# Substitutions in a minibinder against a Fusobacteriaceae tyrosine recombinase

The starting design was a helical, 66-residue minibinder set against a tyrosine-type recombinase/integrase from Fusobacteriaceae, possibly a single domain of that protein. All structures and binding effects described here are model predictions, not experimental findings.

Target sequence: MKKKGQAVKPLKKNDVNKIFRFLEKEKNIIMLSIVKIALNTGLRISDILLLKFEDISTTVLTEKKTQKTKNIIFNSECKKVVNNLIEHYKRNEIQNYDRDFLFKSSKNLNNPITYQGVNYHIIRIREALNISYPMNTHSFRKTWARAVYSKYNDLVLVMKLLNHSNPRVTLRYIGIEEEEFTKVYSEILF

Starting design: MTKVEKLFNKLLDIDEIEMEAFIEKAAKRGINLPKSFFIEVSTKMTLKDFKKYLEKHGYSVEDLLQ

The two are predicted to dock like this:
């Protein structure tokens, strides 16, 4: 059943809130913004880091890893995040505060923050908050996907939003493969 | 970007299902990665830690990038 002390899981709701508060207290606006975009879009971190300000009005993005095109709509929370990010850059007198990469590297503003930089912060967050289960950059996308499933109870919807072509991949991603199937067999009675 | 950086970024960007395929592909080439490989690399290591890990175990970056 559960052998997976080694599986990365969707984050618990309370842990999401703890992560937000932790990053807010640190005034780490960049990482807070990355995490919020990930939780509100389901995008992979590698694709989030390559977003540019011109992309926030587009509905079409090609995922770098899969080369699959998908429609992405920034919701009202994402728009608030972008506005907060612009204000952060303005307060810090950043050139190009509304052009080029959304998540600019402090070492070179023409480059995005690196994946390794995000990875470092995720390790740090997990340790600081004593989060006991495995957590990495995929945790946010899995959390988004599980939230969509919990709200709409529609696996095909989740598949389409994640741009998955195989429902097994989606089921495993949201952690319902074995327990949900057992419930189906036990609950359908005539 | 160096080859080791490319490998590390690749391993950070894949999930458990993709990692299973990666481990299987490596095994077919005679490279036996431990069961804990994914969790150790993707949740616990910086790039510096990853470089030390490869050296300790004698894993070739080129072989794993293939």

Binder helix 1 lay against target Y115, Q116 and N119, and the backbone at its end reached target H138. Helix 2 formed salt bridges with target K65, K142 and R172, while helix 3 covered the target segment from P134 to N136. Each variant was made from the working design, the best so far, and its substitutions were kept only if the prediction improved.

## L12→A and K35→R

The L12→A, K35→R variant was predicted to bind less tightly than the starting design, and it could not be placed reliably. Binder L12, in helix 1, had rested against target Y115 and N119, whereas K35 in helix 3 had no steady partner. Alanine probably left too little hydrophobic surface, although the two effects were not separated.

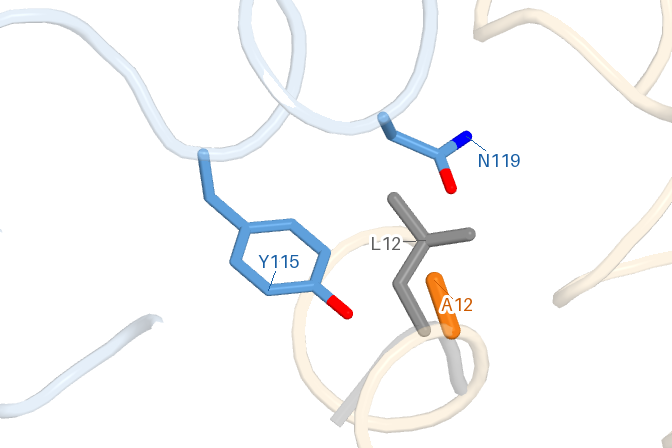
L12→A beside target Y115 and N119, with the old side chain gray, the new one orange and target residues blue. Each close-up shows one of several predicted models, with close polar atoms joined by dashes; the text follows the consensus of the predictions, so the two can differ.

## N9→D and S42→V

Versus the working design, the N9→D, S42→V variant was a much weaker predicted binder, with no dependable pose. Binder N9 in helix 1 had hydrogen-bonded to target Q116, and S42 in helix 3 to target N136. Aspartate lacks the amide donor and valine the hydroxyl, so either could have disrupted a polar pairing.

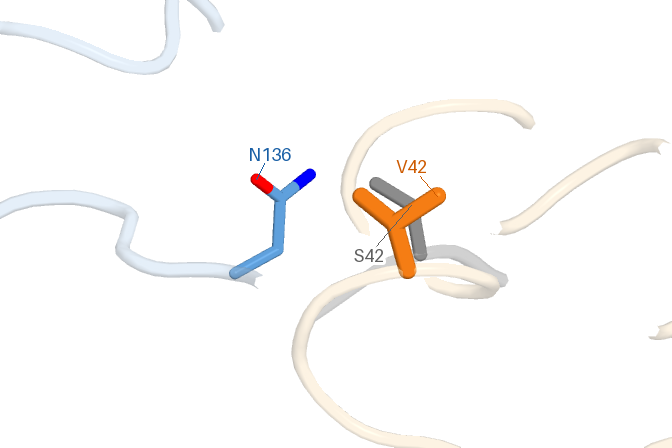
S42→V near target N136, with the variant laid onto the earlier design's pose.

## D15→N and I39→P

D15→N with I39→P made the design a far poorer binder in the model, leaving its position uncertain. Binder D15, in the loop after helix 1, had only grazed target H138 and Y173. I39 had contacted target Q6, A7 and P134, and proline may have both reduced this packing and distorted helix 3.

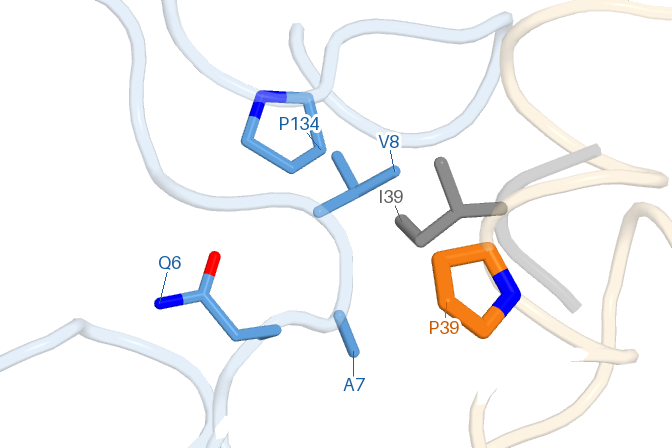
I39→P with target Q6, A7, V8 and P134.

## E18→H and F38→L

The E18→H, F38→L variant was expected to hold the target less tightly than the working design. In binder helix 2, histidine gave up the salt bridge from E18 to target K65, plausibly because it carries no negative charge. In helix 3, leucine lost the faint contacts of F38 with target V8 and N136. Binder I39 also parted from target P134, and L47 from target Q116.

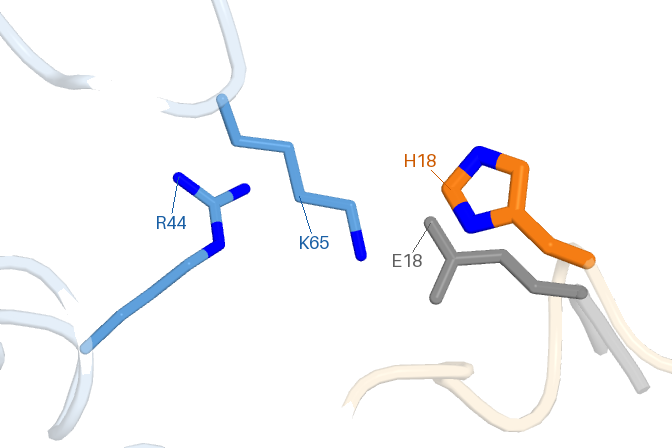
E18→H near target R44 and K65.

## L47→H

Versus the working design, the L47→H variant was probably the weaker binder. Leucine in binder helix 4 had leaned on target Q116, which histidine only brushed. The flat, more polar ring apparently fitted this spot less well.

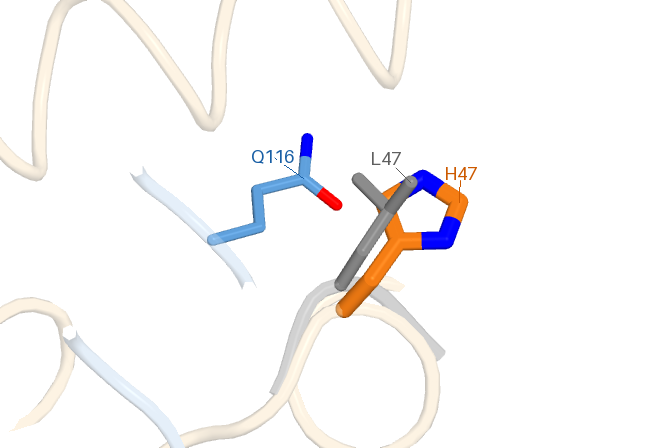
L47→H beside target Q116.

## I17→E

I17→E improved predicted binding, and the variant became the working design. Isoleucine in binder helix 2 had touched target V169 and R172, and glutamate kept only the V169 contact. Binder E5 gained a hydrogen bond to target Q116, against which L12 now settled as L47 moved off. An added acid may suit this basic neighbourhood, but E17 formed no salt bridge to confirm that reading.

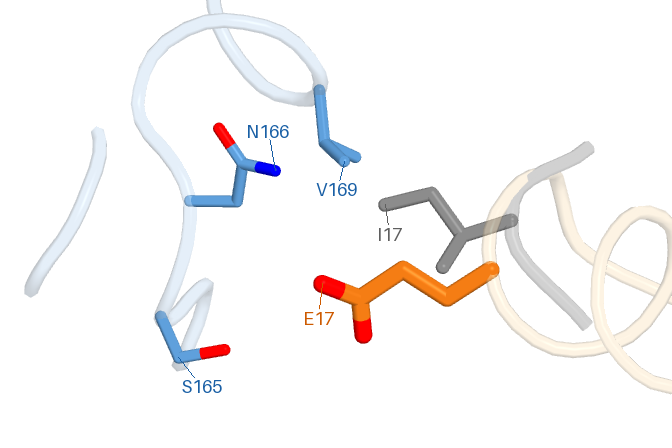
I17→E with target S165, N166 and V169, the old binder laid onto the new pose.

## L12→D and E20→Q

The L12→D, E20→Q variant was modelled to bind much less tightly than the working design and found no reliable placement. Aspartate put a charge where binder L12 had nestled among target Y115, Q116 and N119. Glutamine neutralized E20, the helix 2 partner of target R172. Either change could have been costly.

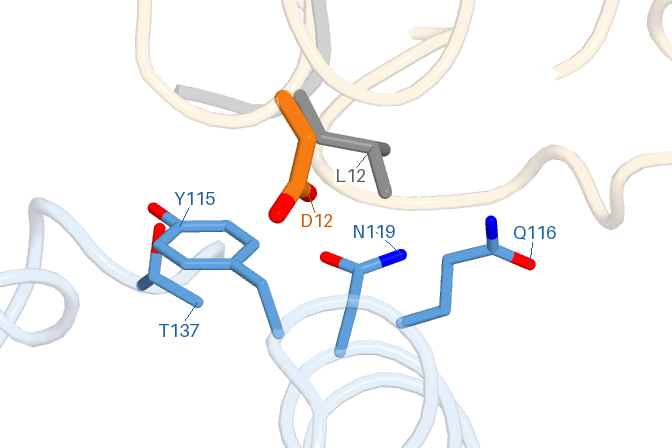
L12→D with target Y115, Q116, N119 and T137, the variant laid onto the earlier design's pose.

## L12→D and D15→H

Versus the working design, the L12→D, D15→H variant was by far the weaker predicted binder, again without a trustworthy pose. Binder D15 had made only marginal contact with target R44, K65 and H138. The loss of leucine, shared with the previous design, suggested that position 12 needed its nonpolar packing, though histidine may have contributed.

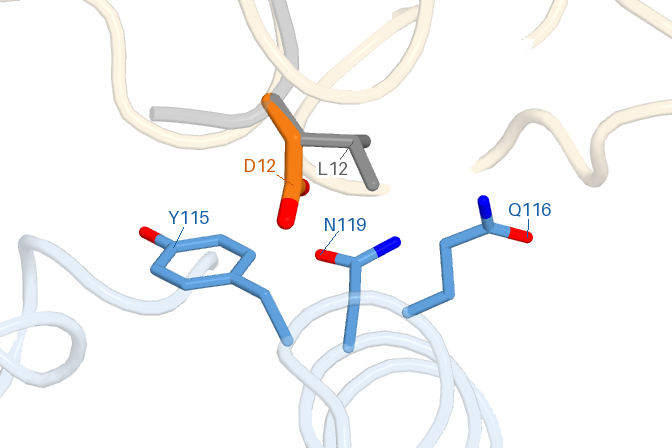
L12→D with target Y115, Q116 and N119, the variant laid onto the earlier design's pose.

## E5→N and E16→D

E5→N with E16→D made the design a better binder in the model, and both were carried forward. N5 in binder helix 1 preserved the hydrogen bond to target Q116, and D16 in helix 2 preserved the salt bridge to target K142. Shorter side chains may lose less freedom on binding, but the unchanged contacts did not explain the gain.

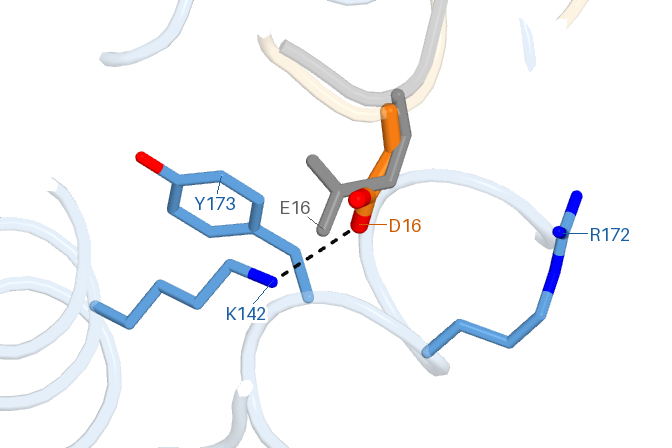
E16→D with target K142, R172 and Y173.

## F8→L and I14→M

The F8→L, I14→M variant was predicted to bind less tightly than the working design. L8 in binder helix 1 still touched target Q116, and M14 in the following loop kept the backbone hydrogen bond to target H138. However, binder L12 lost contact with target Q116, and D13 lost its hydrogen bond to target Y115. The altered shapes may have unsettled the end of helix 1.

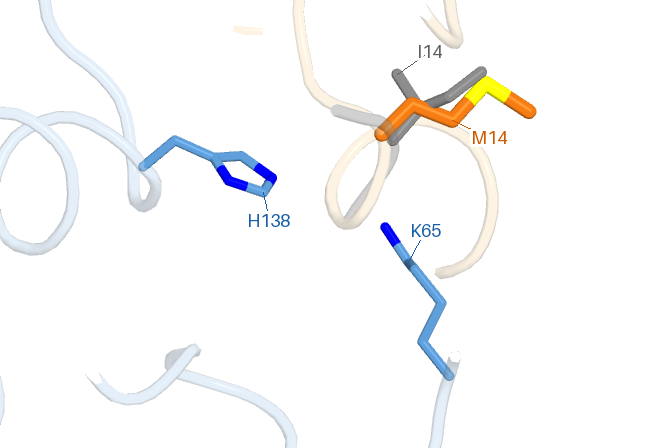
I14→M with target K65 and H138.

## D15→N and E18→I

Versus the working design, the D15→N, E18→I variant was expected to be much weaker, and its pose was unresolved. Binder E18 had both lain along target K65 and paired with its charge, which isoleucine cannot do. Asparagine removed a second negative charge at the margin of target R44, K65 and H138, possibly compounding the loss.

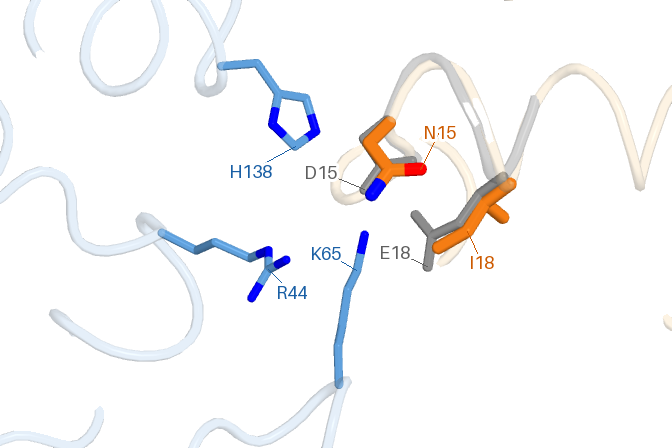
D15→N and E18→I with target R44, K65 and H138, the variant laid onto the earlier design's pose.

## L12→I and S42→H

L12→I with S42→H left a far poorer predicted binder that could not be positioned with confidence. Isoleucine remains hydrophobic but branches closer to the backbone, which may have spoiled the fit against target Y115, Q116 and N119. Histidine may have been too bulky where binder S42 had touched and hydrogen-bonded to target N136.

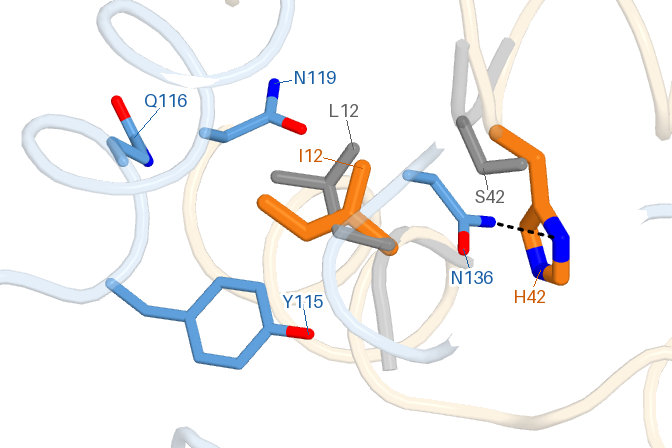
L12→I and S42→H with target Y115, Q116, N119 and N136.

## F8→I and M45→I

The F8→I, M45→I variant was computed to bind much less tightly than the working design, with no settled pose. Binder F8 had rested on target Q116, and M45, in the loop after helix 3, had bonded to target N119 through its backbone. Both replacements of F8 accompanied declines, hinting at a preference for the aromatic ring, but neither was tested alone.

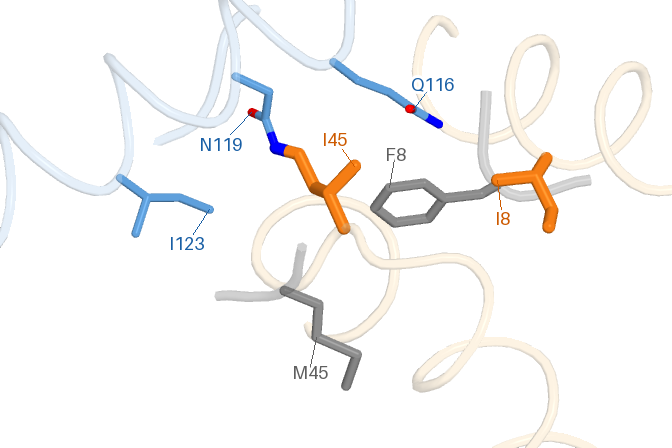
M45→I and F8→I with target Q116, N119 and I123.

## T43→E and L47→S

Versus the working design, the T43→E, L47→S variant was probably a much weaker binder, and its placement was unreliable. T43 in binder helix 3 had fitted against target P134, M135 and N136, a surface that may not accommodate a longer, charged side chain. L47 by now hardly reached target Q116, although serine could have affected the binder's own packing.

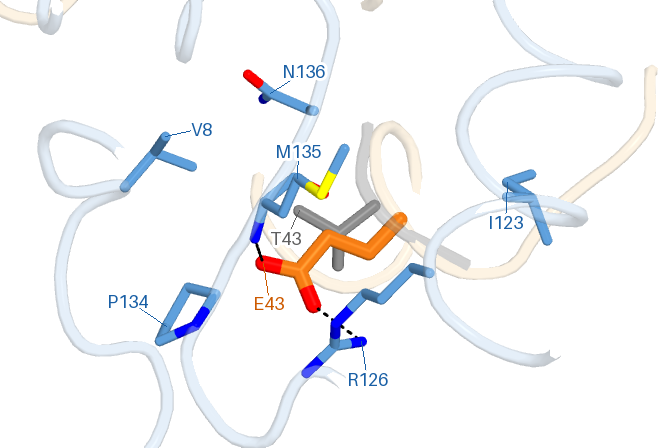
T43→E with target V8, I123, R126, P134, M135 and N136.

## K10→L and D13→E

K10→L with D13→E strengthened predicted binding, giving a new working design. Position 10 in binder helix 1 had no steady target contact before or after. At the end of that helix, E13 traded the aspartate's salt bridge with target K65 for one with K64, perhaps through its longer reach. It kept the backbone bonds to target K65 and H138 and the packing against Y115, but not the hydrogen bond to Y115.

Elsewhere, binder S42 replaced M45 as the backbone partner of target N119, and binder T46 met target Y120. Neither substitution could be credited alone.

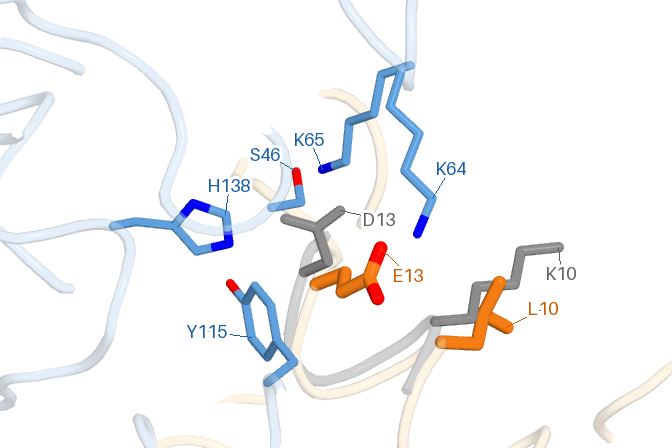
D13→E and K10→L with target S46, K64, K65, Y115 and H138.

## E18→Q and E20→S

The E18→Q, E20→S variant was predicted to bind far less tightly than the working design. Binder Q18 still lay against target K65 but formed no salt bridge, and S20 lost target R172 altogether. The backbone bond from binder E13 to target K65 also disappeared. Since glutamine nearly matches glutamate in shape, the result suggested that charge mattered along helix 2.

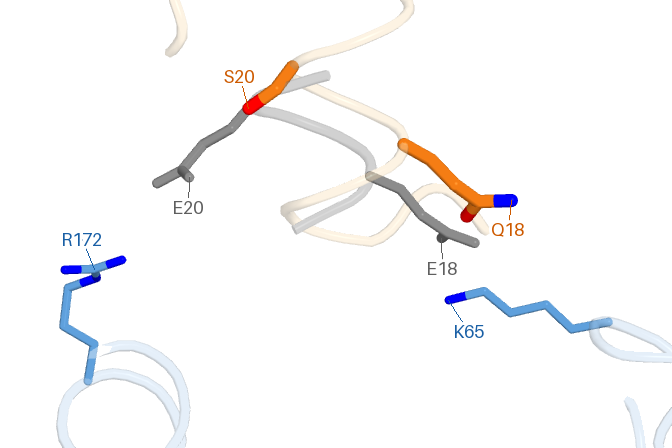
E18→Q and E20→S with target K65 and R172.

## E13→N and K44→F

Versus the working design, the E13→N, K44→F variant was a much weaker binder in the model. Binder N13 hydrogen-bonded to target S46 and kept the backbone bond to target K65, but lost target K64, Y115 and H138. In helix 3, F44 pressed against target R126, which lysine had only skimmed.

The binder backbone formed new bonds from L12 to target H138 and from S42 to target N136, and T43 also bonded to N136. Meanwhile, S42 lost its bond to target N119 and its packing against N136, and T46 left target Y120. The new contacts apparently did not compensate for these losses and the missing charge at position 13.

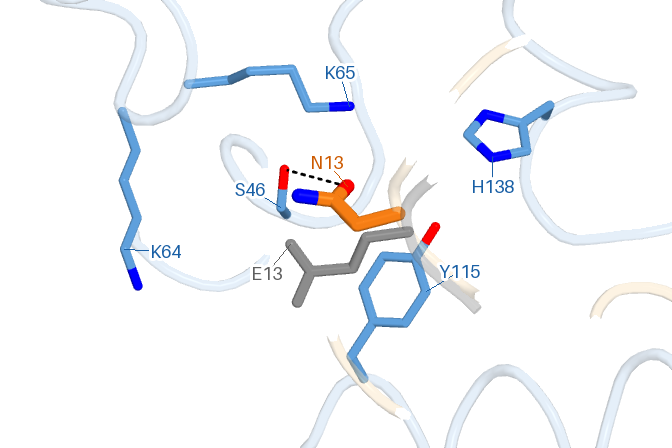
E13→N with target S46, K64, K65, Y115 and H138.

## D15→L and E18→L

D15→L with E18→L made the design a far poorer predicted binder, with no credible pose. Binder D15 had sat at the edge of target K65 and H138, and E18 had paired with K65. Two leucines probably suited this basic patch poorly, in line with the earlier losses of these acids.

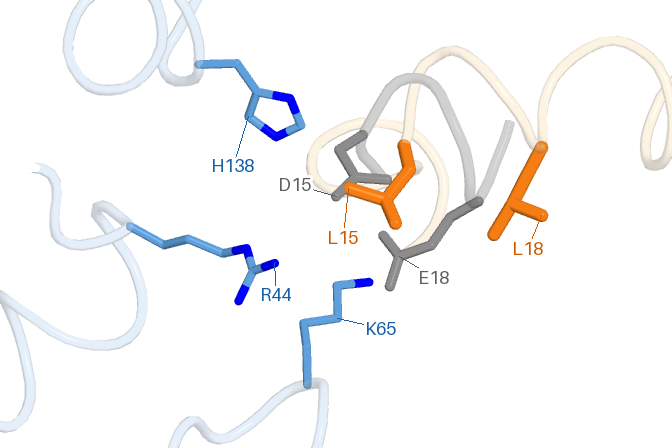
D15→L and E18→L with target R44, K65 and H138.

## The final design and what the target favored

The best design overall carried E5→N, K10→L, D13→E, E16→D and I17→E. It was predicted to bind far better than the starting design, through a confidently modelled interface.

Final design: MTKVNKLFNLLLEIDDEEMEAFIEKAAKRGINLPKSFFIEVSTKMTLKDFKKYLEKHGYSVEDLLQ

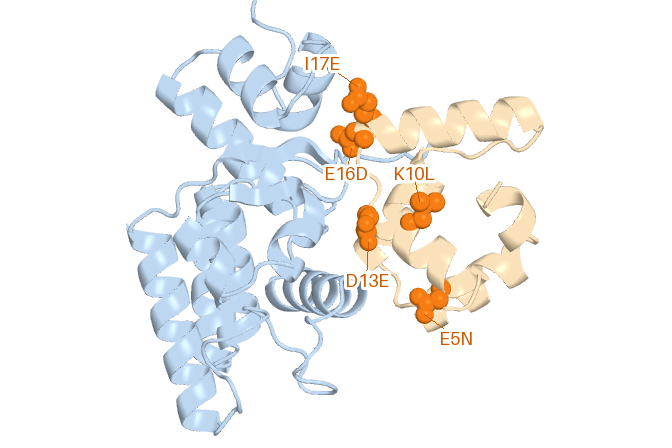
The final complex, with the target pale blue, the binder pale orange and side chains that differ from the start as orange spheres.

The predictions favored an acidic stretch facing the target's basic residues: binder E13 with target K64, D16 with K142, E18 with K65 and E20 with R172. They also favored glutamate at position 17, beside target V169, and retention of D15 despite its slight contacts.

Against target Y115, Q116 and N119, the favored binder surface combined leucine at 12 and phenylalanine at 8 with hydrogen-bonding asparagines at 5 and 9. Against target P134 to N136, it had isoleucine at 39 and small hydroxyl side chains at 42 and 43.

Most substitutions were tested in pairs, so individual preferences remain inferences. On that basis, the predictions argued against neutralizing the acidic stretch, shrinking, reshaping or charging L12, replacing L47 with histidine, and placing proline or larger side chains on the contact face of helix 3.